# Side-chain choices in a minibinder for an RsbRD domain

The target is a bacterial RsbT co-antagonist protein RsbRD N-terminal domain-containing protein, possibly a single domain of it.

Target sequence: MDTTTASRLADQLSQMHKPLCKHVSARLLQAYPELTQALRIEENYSPADRLAQVAVERLNELVRTVLLFELPSIADNELSWAAGVLPRSGVTYQHQSTMVRWFFEEARRLNLTPAELELTYELERHFLDAVDQAYHKSHLN

Starting 80-residue minibinder: SLKDLILIAISVISYVNKEFVNPEEMAEQMTLDEFIDAVKDIVELYEEKVKEDPENKDDRKFLEKLRELLSDLEEEEAKQ

The site is mostly helical, with nonpolar target residues such as L62, F69, L71, I74 and W81 lying among the charged R58, E61, R64, E70 and E78. The binder meets it with helix 1, the following loop and helix 4.

All structures and outcomes here are predictions, with no binding experiments behind them. Each variant is compared with the parent, meaning the best design up to that point.

## The middle of helix 1

If the binder takes on S11F, its engagement with the target will likely be enhanced. In helix 1, S11 hydrogen-bonds to target R58 and rests against T65. Phenylalanine gives up the hydrogen bond but reaches across target E61, L62, T65 and E78, probably burying more nonpolar surface. Elsewhere, binder E24 gains a salt bridge to target R58, and binder D4 loses one to target R64. This variant becomes the parent.

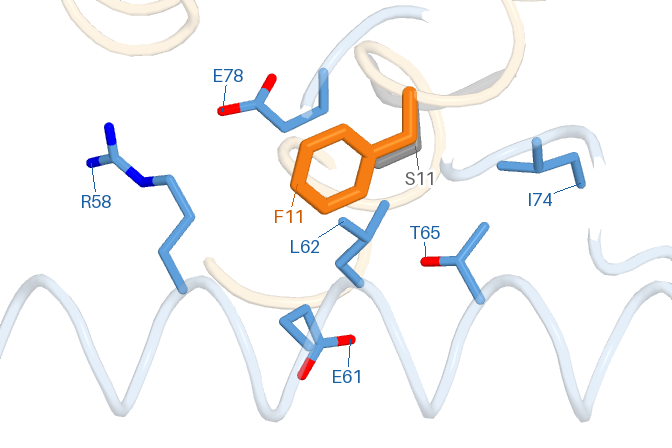
S11F, with the old side chain in gray, the new one in orange, and target R58, E61, L62, T65, I74 and E78 in blue. Only one of the repeated predictions is pictured each time, with dashes for its possible hydrogen bonds; the discussion ignores those that don't recur across predictions.

For F11S with K61Y, the prediction is greatly impaired binding. Serine returns to its earlier, limited contacts. In helix 4, Y61 touches target T3, F69 and E70 and hydrogen-bonds to E70 and the L68 backbone, but the salt bridges from binder K61 and K65 to target E70 both disappear. The previous comparison suggests that serine accounts for some of the loss, while the tyrosine's share is unknown. The parent stays.

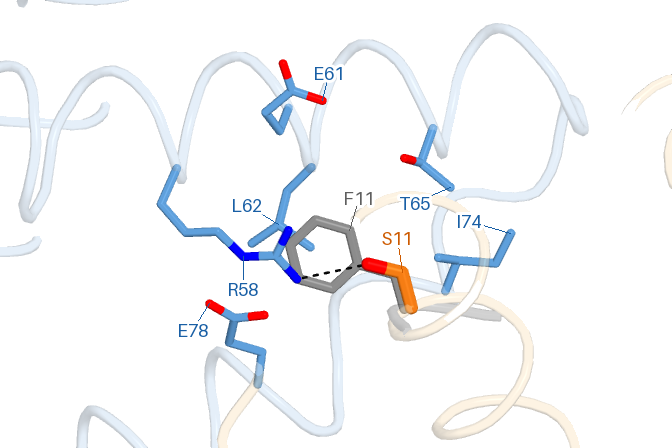
F11S beside target R58, E61, L62, T65 and E78.

There is reason to expect that F11K with S14N makes binding weaker. K11 still lies along target E61, L62 and T65 and forms a salt bridge with E78, yet a flexible, charged chain may be a poor substitute for a ring. One helical turn away, N14 loses the backbone hydrogen bond that binder S14 makes with target N77. Either edit could be responsible, and neither is kept.

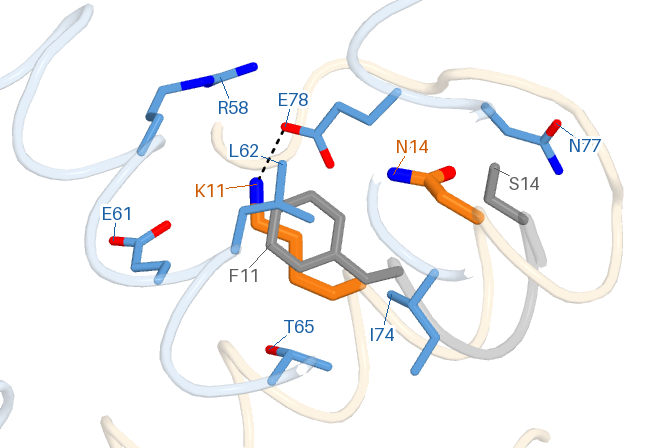
F11K and S14N with target E61, L62, T65, N77 and E78.

## Helices 4 and 1 around target T65, F69 and E70

The K65I variant's predicted affinity sinks far below the parent's. Binder K65, in helix 4, does two jobs: its hydrocarbon stem lies against target F69, and its charged tip pairs with target E70. Isoleucine is shorter, branched and uncharged, so it cannot do both. No reliable bound arrangement emerges for this variant, however, so the explanation rests on the parent's contacts alone. K65 stays.

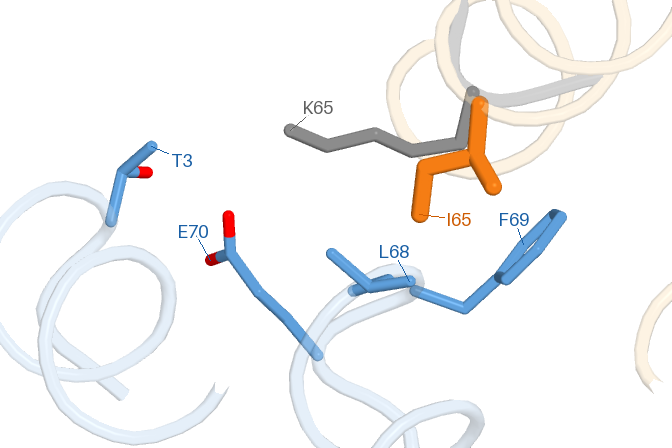
K65I laid onto the parent's pose, near target L68, F69 and E70.

What is modeled next is F11W, and it appears to leave binding about the same. Tryptophan keeps contact with target E61, L62 and T65 and exchanges E78 for I74. The binder shifts, and its D4, S14 and Y15 form hydrogen bonds to target S14, R58 and N77, respectively, while binder L7 leaves target E61. The site seems to accommodate a larger aromatic ring without rewarding it, so the parent keeps F11.

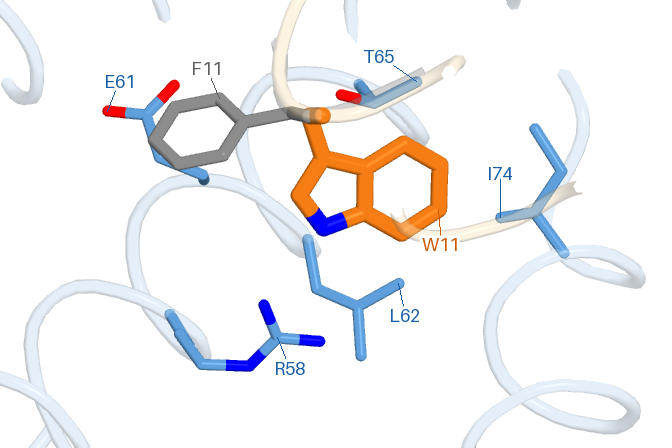
F11W, with the old binder laid onto the new pose, among target E61, L62, T65 and I74.

The pair E24G and K65L is worth a look, because it is predicted to impair binding severely. Glycine in helix 2 removes the salt bridge to target R58 and may loosen that helix. Leucine keeps contact with target F69 but cannot pair with E70. New hydrogen bonds from binder S14 and E19 to target N77 apparently do not compensate. The result fits a preference for lysine at binder position 65, though the edits cannot be separated. Both are dropped.

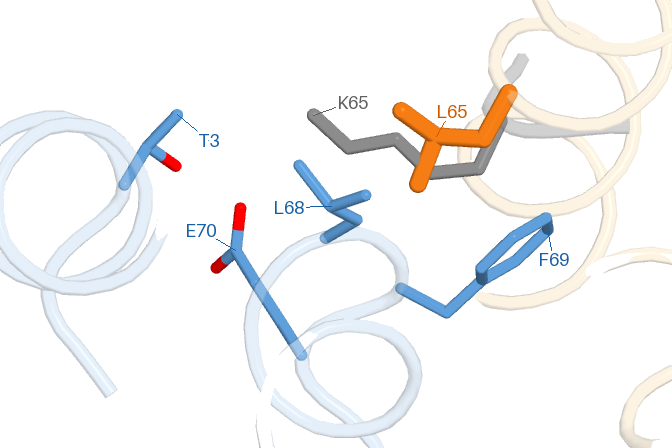
K65L beside target T3, L68, F69 and E70.

If the binder takes on V12H and K18M, its engagement will likely be much impaired. In the parent, V12 of helix 1 sits against target F69, whereas the binder's loop residue K18 only grazes target N77. A larger, more polar histidine may fit badly beside the target's ring, but the variant cannot be placed on the target with confidence, and K18M may contribute. The parent is unchanged.

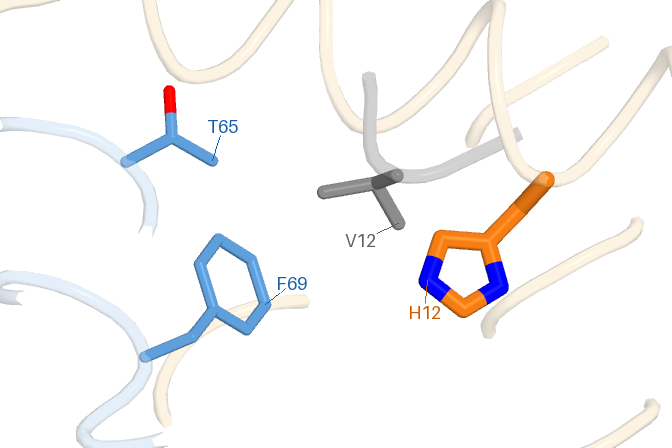
V12H laid onto the parent's pose, with target T65 and F69.

## The binder's aromatic contacts and their neighbors

For F20D, the prediction is essentially unaltered binding. In the loop after helix 1, F20 leans on target E78 and W81. Aspartate still touches W81 and hydrogen-bonds to target S80, while binder N22 and P23 settle against target W81 and E78, respectively. These adjustments may offset the missing ring. The salt bridge from binder K65 to target E70 also disappears, so losing it is not always costly overall. With no gain, F20 stays.

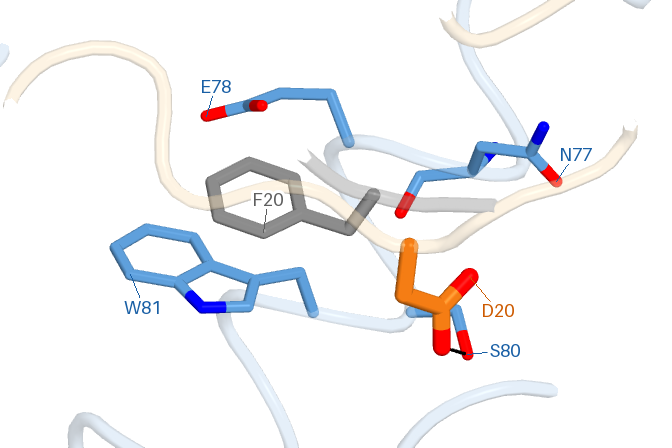
F20D with target N77, E78, S80 and W81.

There is reason to expect that F11M makes binding much weaker. Methionine keeps only the contact with target T65, leaving E61, L62 and E78. Binder D4 regains its salt bridge to target R64 as binder E24 loses its own to target R58. Because this edit stands alone, it suggests that nonpolar character is insufficient here and that a broad, rigid ring matters. It is not carried forward.

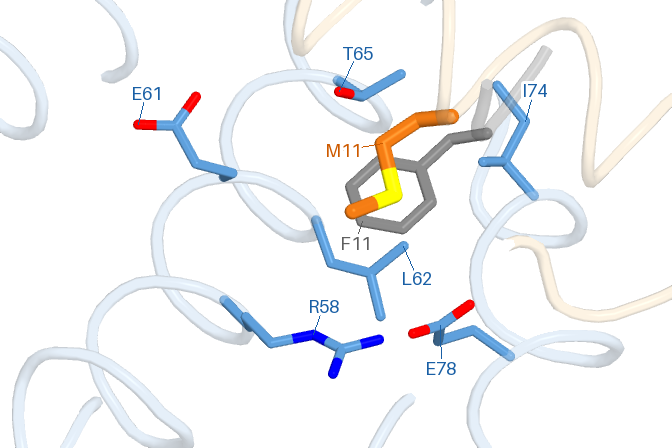
F11M beside target R58, E61, L62, T65 and E78.

The F62Y variant's affinity probably sinks far below the parent's, according to the prediction. Both rings reach from helix 4 to target F69 and L71. The salt bridge from binder K65 to target E70 is lost, but F20D tolerates that, so the contacts do not explain the size of the drop. One possibility is that the added hydroxyl lacks a partner in nonpolar surroundings. F62 is retained.

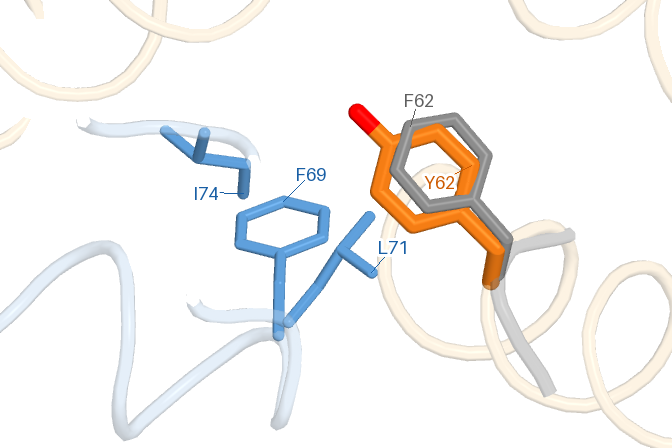
F62Y with target F69, L71 and I74.

What is modeled in this case is F11L with K18E, and the pair appears to impair binding greatly. Leucine touches target L62 and T65 but no longer reaches E61 or E78. Binder position 18 only brushes target N77 with either side chain. Reduced coverage at position 11 would agree with the methionine result, although the charge reversal in the loop could also matter. Neither edit is kept.

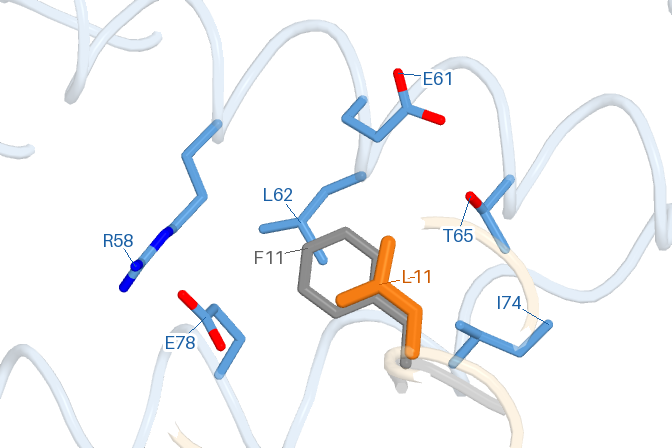
F11L beside target E61, L62, T65 and E78.

L7F with N22D is worth a look, because it is predicted to improve binding. In helix 1, L7 touches target E61, and phenylalanine extends that contact to R58. In the binder's loop, N22 has no lasting partner, whereas D22 meets target W81. Binder D4 recovers its salt bridge to target R64 and binder K65 reaches target L68, although binder K3 now lies near the similarly charged target R58. Broader contact may explain the gain, but neither edit can be credited alone. Both enter the new parent.

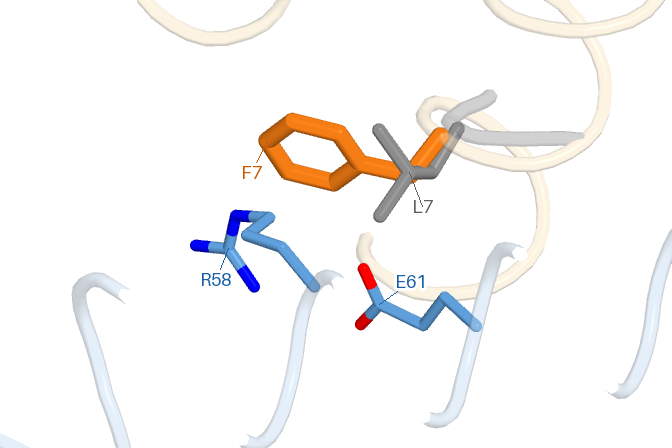
L7F with target R58 and E61.

## Helices 4 and 3

If the binder takes on K61S and L66Q, its engagement will likely be sharply reduced. Both edits lie in helix 4. The short serine loses the lysine's packing and salt bridge with target E70, and the polar glutamine scarcely meets target F69, which leucine covers. Together they appear to weaken both the charged and the nonpolar hold on this patch, in unknown proportions. The parent stays.

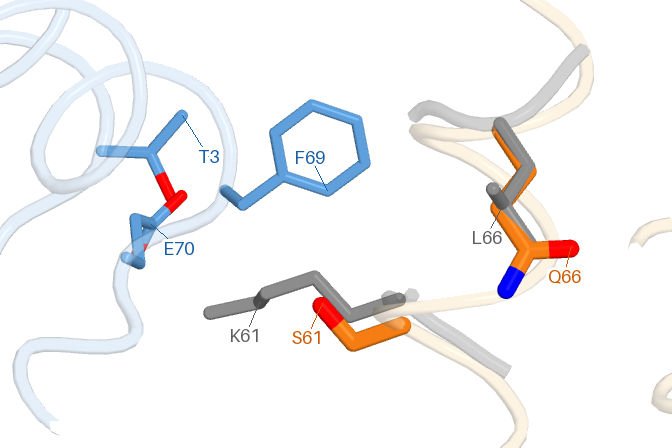
K61S and L66Q near target T3, F69 and E70.

For D33S, the computed result is binding much like the parent's. This position lies in helix 3, and neither aspartate nor serine makes a persistent contact with the target, which plausibly explains the indifference. The edit is not adopted.

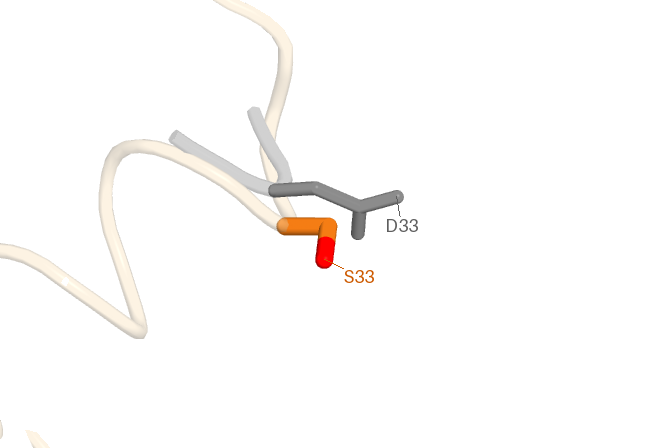
D33S, with no target residue close enough to be drawn.

## The ends of helix 1 and nearby helix 2

There is reason to expect that Y15Q with E24Y makes binding far weaker. Binder Y15 spans target L71, S73 and I74, while glutamine reaches only I74. In helix 2, Y24 exchanges the salt bridge to target R58 for a glancing contact with Q53. Binder P23 now touches target R58, but binder F7 leaves it, and binder K65 leaves target L68. Lost ring coverage and lost charge pairing may both contribute. Neither edit is carried forward.

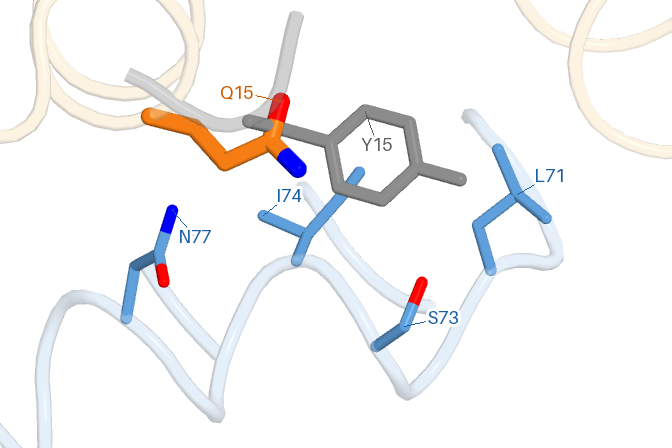
Y15Q with target L71, S73, I74 and N77.

With K3E and F7G, predicted affinity rises above the parent's. Near the start of helix 1, E3 makes no stable contact, but the edit removes a positive charge from beside target R58. G7 gives up the ring's packing and only skims target E61. The binder shifts: its D4 moves away from target E61 toward another acid, D11, hydrogen-bonds to target S14, and replaces its salt bridge to target R64 with a backbone hydrogen bond. Binder Y15 leaves target L71. Relief of repulsion and room to settle differently are both plausible causes, and neither is isolated. Both edits are kept.

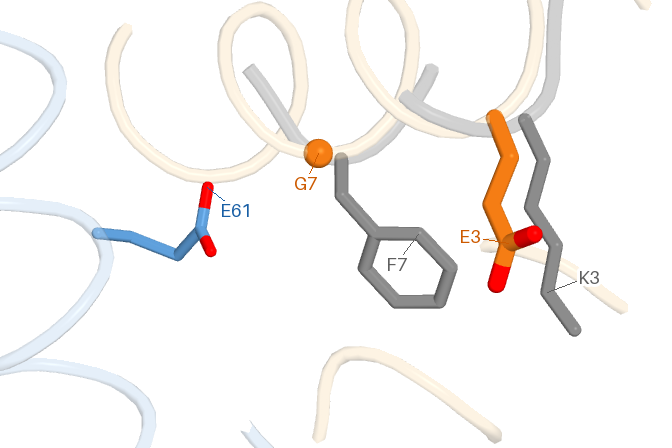
F7G and K3E, with the old binder laid onto the new pose and target E61 drawn.

## The whole interface

This last variant is the best overall. It differs from the start by K3E, L7G, S11F and N22D, and its predicted binding is far better, with a confidently modeled interface.

Final sequence: SLEDLIGIAIFVISYVNKEFVDPEEMAEQMTLDEFIDAVKDIVELYEEKVKEDPENKDDRKFLEKLRELLSDLEEEEAKQ

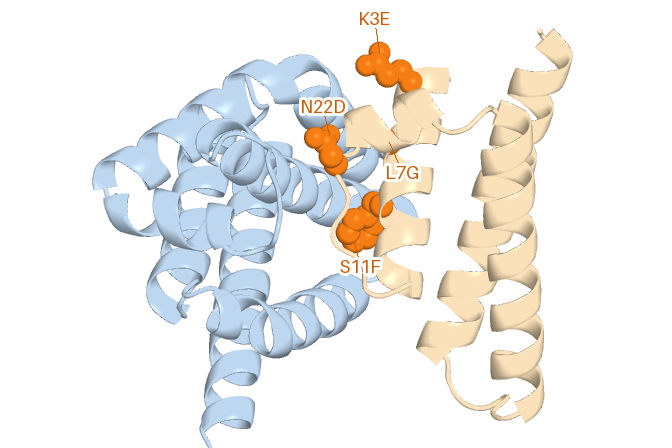
The final complex, with the target in pale blue, the binder in pale orange, and side chains that differ from the start as orange spheres.

The predictions favor an aromatic ring at binder position 11, spread over target E61, L62 and T65. Phenylalanine and tryptophan serve about equally, whereas variants carrying serine, methionine, leucine or lysine fall behind. Around target F69 and E70, they favor phenylalanine at binder position 62, where even tyrosine is costly, and lysine at 65 over a branched nonpolar residue. Paired edits give less direct support for keeping the binder's nonpolar V12 and L66, aromatic Y15, and charged K61 and E24, the last of which pairs with target R50 in the final pose.

The edges appear more forgiving. Binder position 20 accepts aspartate, position 33 accepts serine, and position 7 needs no large side chain when position 3 is glutamate. The predictions chiefly argue against removing the ring at position 11, placing polar groups against target F69, and stripping away the lysines that face target E70.